Designing a minibinder against an oxidized purine nucleoside triphosphate hydrolase

The target is the oxidized purine nucleoside triphosphate hydrolase from Microbacteriaceae.

Target sequence: MFAVAVTYLLRDGADGPEVLLGNKLTGIGTGRLVGPGGKLEPGESAEQAAIRETLEEVGVVVSSVVRIAELAYTFPRRPSWSQSSTAFLSRDWRGDPRSSDELEPQWFSVSRIPFDRMWDDARLWLPGALTGRFIRADCSYAADNATVDTFRLLD

Starting binder sequence: GPLTEEQIEEIWDAMSAKSRRALVLIYRLLRANGPDELLENLASDATARGAKLAGLPATPELIEAFIRSVSENPDAFEALVGPPDEDPSLH

Folding the sequences together gives this model.
Amino acid sequence: MFAVAVTYLLRDGADGPEVLLGNKLTGIGTGRLVGPGGKLEPGESAEQAAIRETLEEVGVVVSSVVRIAELAYTFPRRPSWSQSSTAFLSRDWRGDPRSSDELEPQWFSVSRIPFDRMWDDARLWLPGALTGRFIRADCSYAADNATVDTFRLLD
Amino acid sequence: GPLTEEQIEEIWDAMSAKSRRALVLIYRLLRANGPDELLENLASDATARGAKLAGLPATPELIEAFIRSVSENPDAFEALVGPPDEDPSLH
């Protein structure tokens, strides 16, 4: 099981808070909306990876993050996809998000996130996590590798 | 202390394409906007990881010499970034 980190950048918009999500251009889940993120490198912390990936993928410099989720994903039909994910929130960042070869970012209202364009589990935890509420969960995907089989919150 | 061109290449080659791209971006931002402790720490951390992967000691002197080499000519190093790896992350 490999480890990844993801960052959800927040800003205040005219109709309430907005989150940066982008069309994923490479790898597992190409075509879905994701936050900037990626795999941890040897010796790298999840926070270091989140900040480095955000800079590389959307050109944004993050000054501080809040850890909002720790998720363990299991794919019984695709064991090589199994991963642990650490999610971060940031309102303390600078620069203008820009596209890269890996991600095409766009701002979305937090109240109108298009969950049908995201991995199936996102609707279960992301709205609460974007308010700063920390969650830890195990998520197992069904045989189709697209729908959640089980989602279990941990203490 | 002096760092040979071969050692610079070994450190760079040991780094991932994503870390290389991030490092080039860091030095362009430092040049455009001046000193920034966060960016300097990210660059030092990435360099230390690359040095260890290359089997070199991640001393402050080695890190400073490598950083100086990249910061003096980021366009040359950007040409050596390579293709990105596939991103396996879900979210």

All structures here are computer models, and the effects on binding are predicted from them, not measured.

The first mutant is L38V+P88L. In the starting binder, L38 on helix 3 rests against the target's V61, while P88 in the tail touches target F2 and K39. The mutant is expected to be a stronger binder and becomes the baseline. V38 keeps V61, L88 keeps F2 but leaves K39, and the binder's D87 gains a salt bridge to target K24. Removing the rigid proline may let the tail settle better, though either substitution could be responsible.

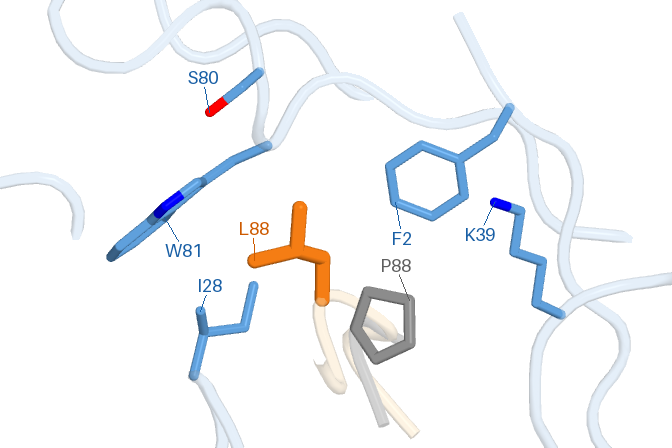
P88L near target F2 and K39, with the old side chain in gray, the new one in orange and target residues in blue. In every panel, a dashed line is a polar contact in that particular model; the description keeps to bonds found in a majority of the models.

D45Y replaces a helix 3 aspartate that hydrogen bonds to the target's Q48. The expected result is a much weaker binder. The tyrosine finds no lasting partner, the binder shifts, and its K18 loses salt bridges to target E53 and E57. The ring is probably too bulky for the original arrangement.

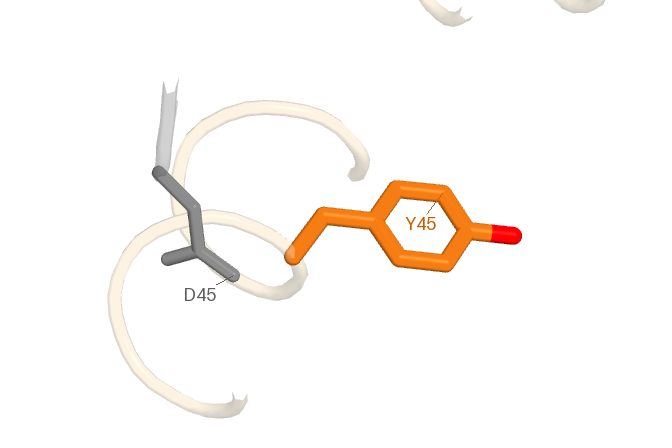
D45Y, with the old binder overlaid on the new pose and no target residue close enough to draw.

L42Y+R49W puts aromatic rings on helix 3, where L42 touches target I51 and R52, and R49 forms a salt bridge with target E44. This is expected to be a far weaker binder. The pose moves, leaving Y42 against target L55 and E56 and W49 against I51. Added bulk and the lost charge pair may both contribute.

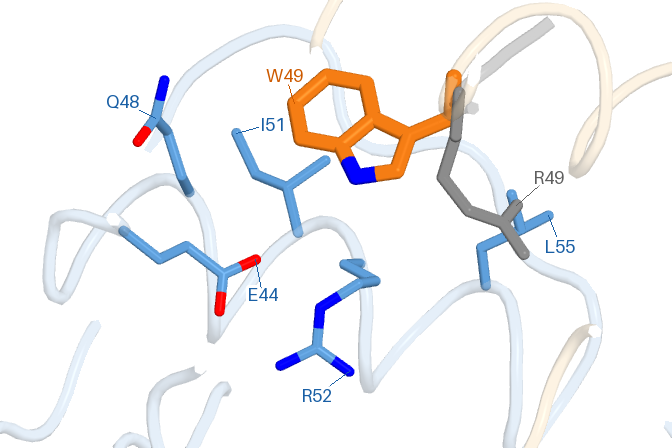
R49W near target E44, Q48 and I51, with the old binder overlaid on the new pose.

S19R+S89H changes a helix 2 serine that grazes target E41 and R52, and a tail serine lying against target G38. A much weaker binder is expected. The model cannot place it reliably on the target, so there are no contacts to explain why.

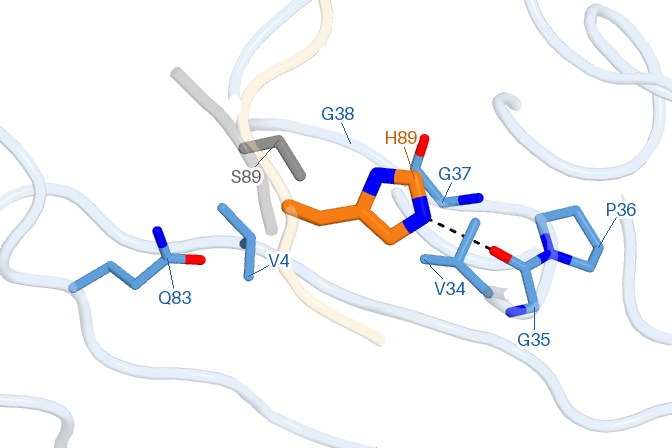
S89H with target V4, G37, G38 and Q83.

S19T+G50A revisits S19, at the edge of target E41 and R52, and alters a helix 3 glycine with no stable target contact. The pair is expected to make a stronger binder, and both join the baseline. T19 hydrogen bonds to E41, while A50 still has no partner. The new bond may help, as may alanine's greater preference for helices.

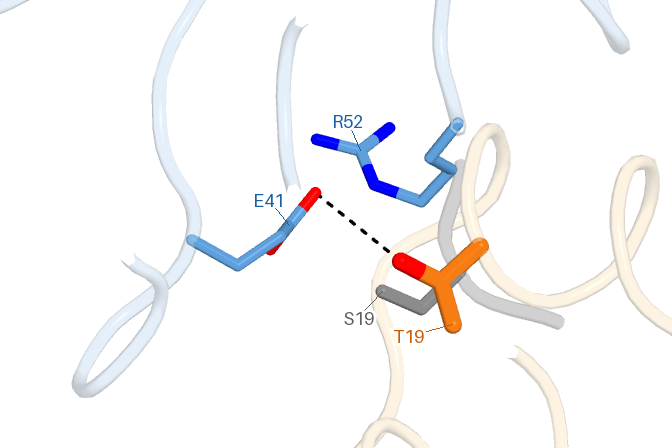
S19T beside target E41 and R52.

In A32E+E86D, neither original residue, on helix 2 or in the tail, holds a steady contact with the target. Binding is expected to be about the same, so the baseline stays. The replacements make no steady contacts either, which probably explains the indifference.

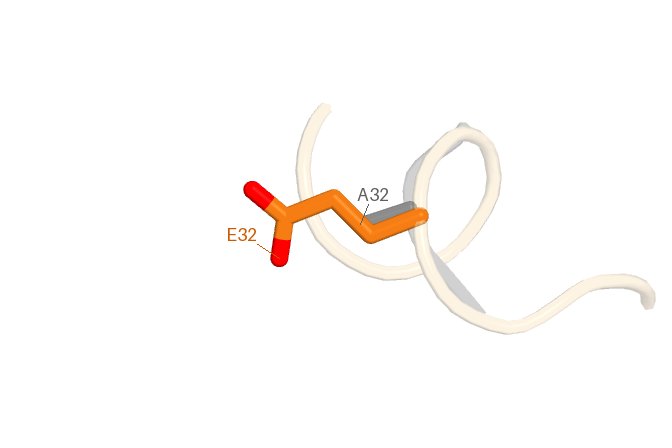
A32E, with no target residue close enough to draw.

L25E+L90I alters two leucines. L25 on helix 2 touches target L55, and L90 in the tail nestles among target I28, Y73, F75, Q83 and W119. This mutant is expected to be a weaker binder. E25 gains a salt bridge to target R98 but sets a charge against nonpolar L55, and I90 loses I28. Either could account for the decline.

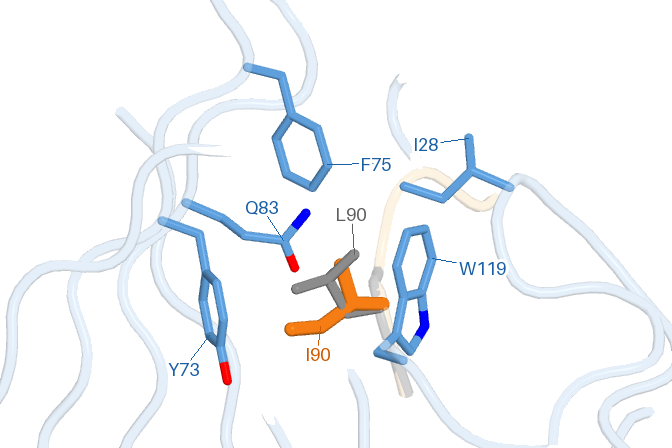
L90I among target I28, Y73, F75, Q83 and W119.

R21F replaces a helix 2 arginine that lies along the target's E56 and pairs with its charge. On its own, this substitution is expected to give a far weaker binder. Phenylalanine only brushes E56, which suggests that this acidic surface needs the arginine's charge and reach.

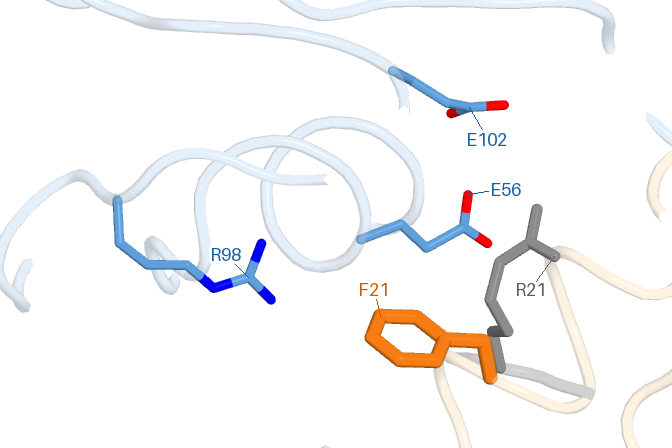
R21F near target E56, R98 and E102.

V38L+L88P restores the starting residues where V38 touches target V61 and L88 touches target F2. The reversal is expected to be a weaker binder. P88 regains target K39, but L38 only skims V62, S63 and R94, and the binder's D87 ends up near the like-charged target E57. This agrees with the first mutant, again without separating the two positions.

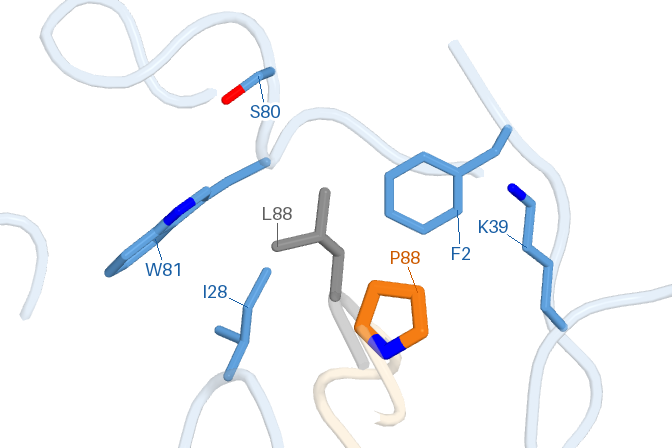
L88P near target F2, K39 and W81.

D87N+L90H changes the tail, where D87 pairs with target K24 and bonds to T26 and the I28 backbone, and L90 sits against target Y73, F75 and W119. Expect a weaker binder here. N87 keeps only T26, and H90 moves over to target V4, V6, V34 and G37. Losing the salt bridge and leaving the aromatic pocket are both plausible costs.

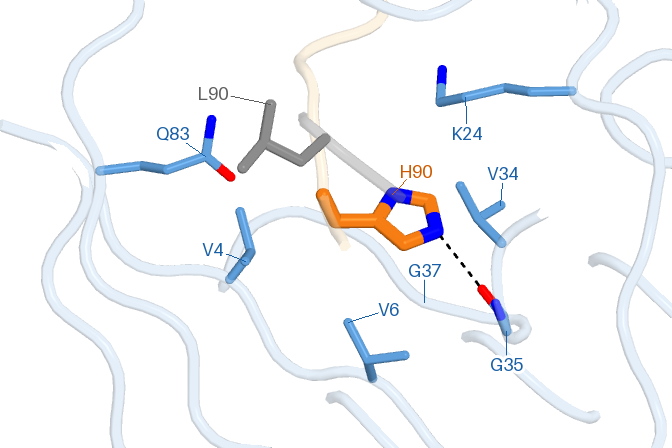
L90H with target V4, V6, V34 and G37.

K18Y+R49E replaces K18 on helix 2, which forms salt bridges with target E53, E56, E57 and E102, and R49, the partner of target E44. The mutant is expected to be a much weaker binder. Y18 merely leans on E56, and E49 on target P42 and G43. The salt bridges at both positions are gone, the likely reason on so acidic a surface.

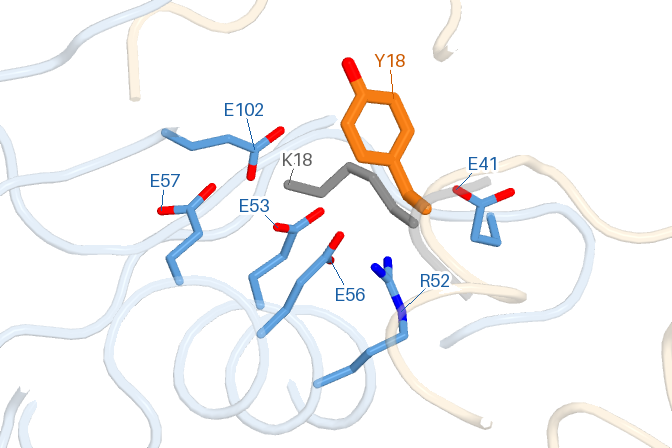
K18Y facing target E53, E56, E57 and E102.

I67K swaps a helix 4 isoleucine that has no regular contact with the target. It is expected to produce a stronger binder and is carried into the baseline. K67 has no steady partner either. The binder's D45 now packs against target Q48, but the contacts do not really explain the gain.

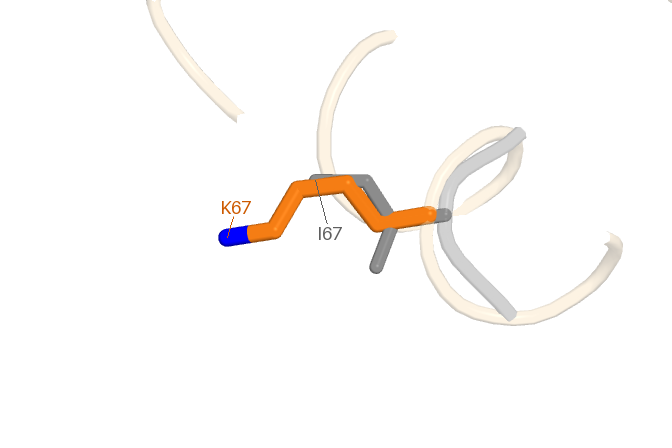
I67K, with no target residue near enough to show.

K18R+L53T changes the lysine in the target's glutamate cluster and a helix 3 leucine resting on target P42. A weaker binder is the expected outcome. R18 keeps its bridges to E53, E57 and E102, but loses E56 and approaches the target's positive R52, while T53 lets go of P42. Lysine may fit the cluster better, although the lost nonpolar contact could matter as much.

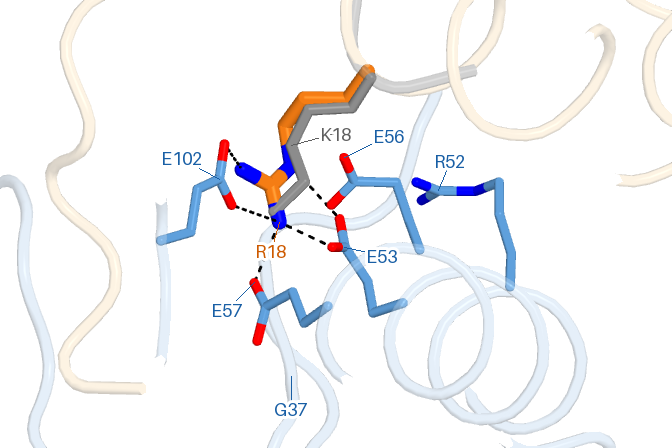
K18R among target R52, E53, E56, E57 and E102.

L39E puts an acid on helix 3 where leucine touches target L55 and V61. This is expected to be a far weaker binder. E39 keeps V61 and forms a salt bridge with target R94, but both it and the binder's L25 lose L55. The charge pair apparently cannot make up for disrupting this hydrophobic patch.

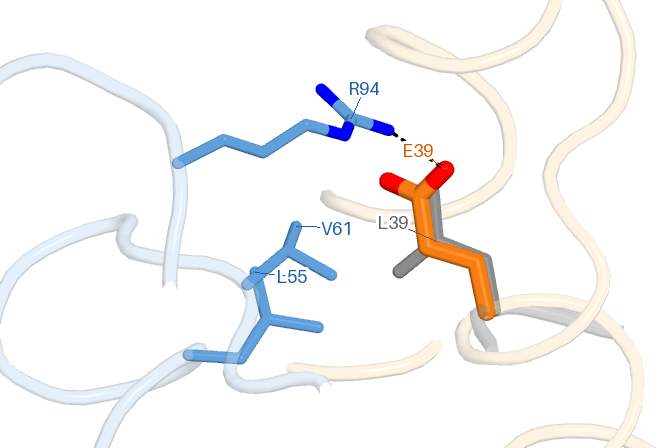
L39E beside target L55, V61 and R94.

S89E lengthens the tail residue that lies against target G38. The substitution is expected to yield a weaker binder. E89 adds contacts with target V4 and K39, including a hydrogen bond to the K39 backbone, but sits near target E57. Repulsion between the acids may outweigh the extra contacts.

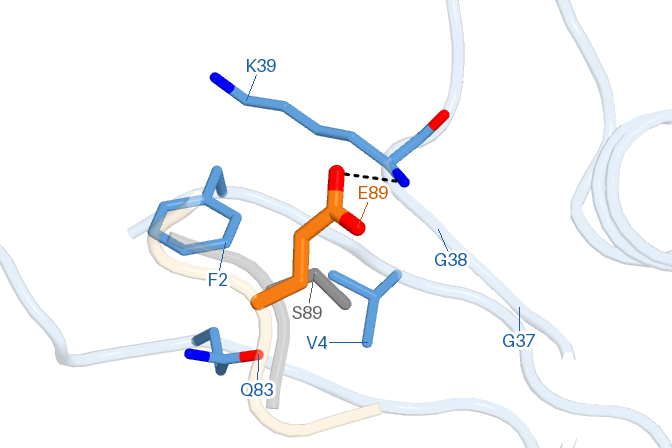
S89E near target V4, G38 and K39.

L90E changes only the leucine held by target I28, Y73, F75, Q83 and W119. A far weaker binder is expected. E90 makes just glancing contact, and the binder's D87 and L88 lose backbone hydrogen bonds to I28 and Q83, respectively. This largely nonpolar pocket probably rejects the charge, loosening the neighboring tail.

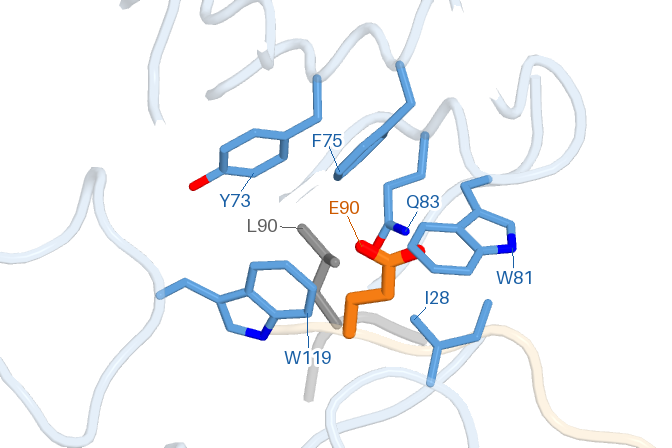
L90E with target I28, Y73, F75 and W119.

S16R+L39W enlarges a loop serine that hydrogen bonds to target E41 and the leucine that covers target L55 and V61. The combination is expected to be a much weaker binder. R16 forms salt bridges with target E41 and E53 but comes near R52, and W39 has no stable contact. As with L39E, losing the leucine's packing is a likely cost, though R16 may share the blame.

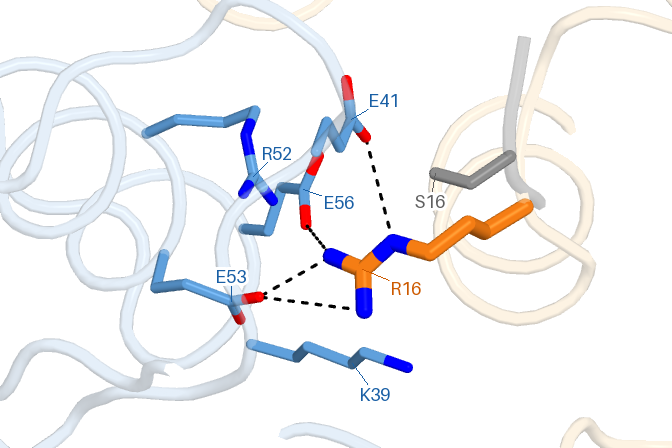
S16R near target E41, R52 and E53.

The best design of the series carries S19T+L38V+G50A+I67K+P88L. It is expected to be a much stronger binder than the start, and its interface is modelled with confidence.

Final binder sequence: GPLTEEQIEEIWDAMSAKTRRALVLIYRLLRANGPDEVLENLASDATARAAKLAGLPATPELIEAFKRSVSENPDAFEALVGPPDEDLSLH

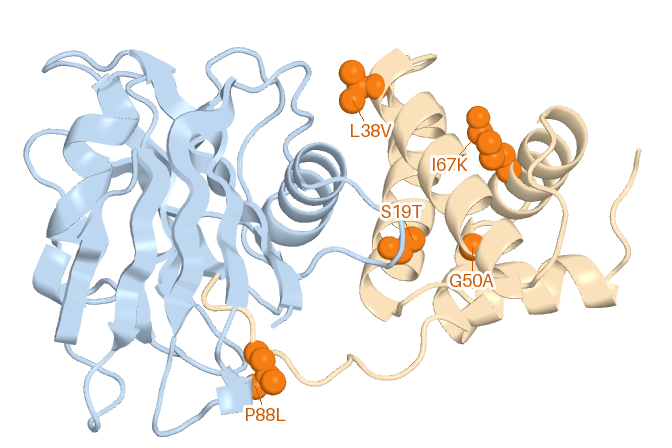
The whole final complex, with the target in pale blue, the binder in pale orange and side chains that differ from the start as orange spheres.

Against this target, the predictions favor positive side chains facing the glutamates: binder K18 in the cluster of E53, E56, E57 and E102, R21 on E56, and R49 on E44. Of these, only R21 is tested alone. They also favor small polar residues that hydrogen bond, with binder S16 and T19 at target E41 and binder D45 at target Q48. The target's hydrophobic strip of I51, L55 and V61 suits aliphatic side chains, supplied by binder L25, I26, V38, L39 and L42.

In the binder's tail, the favored pattern is an acid at 87 for target K24, leucine at 88 against F2, a small neutral residue at 89, and leucine at 90 in the pocket of Y73, F75 and W119. Binder A50 and K67 belong to the best predicted design without steadily touching the target. The predictions argue against acids at binder positions 39, 89 and 90, and against large aromatic rings on the contact faces of helices 2 and 3. They also warn against trading hydrophobic packing for a new salt bridge.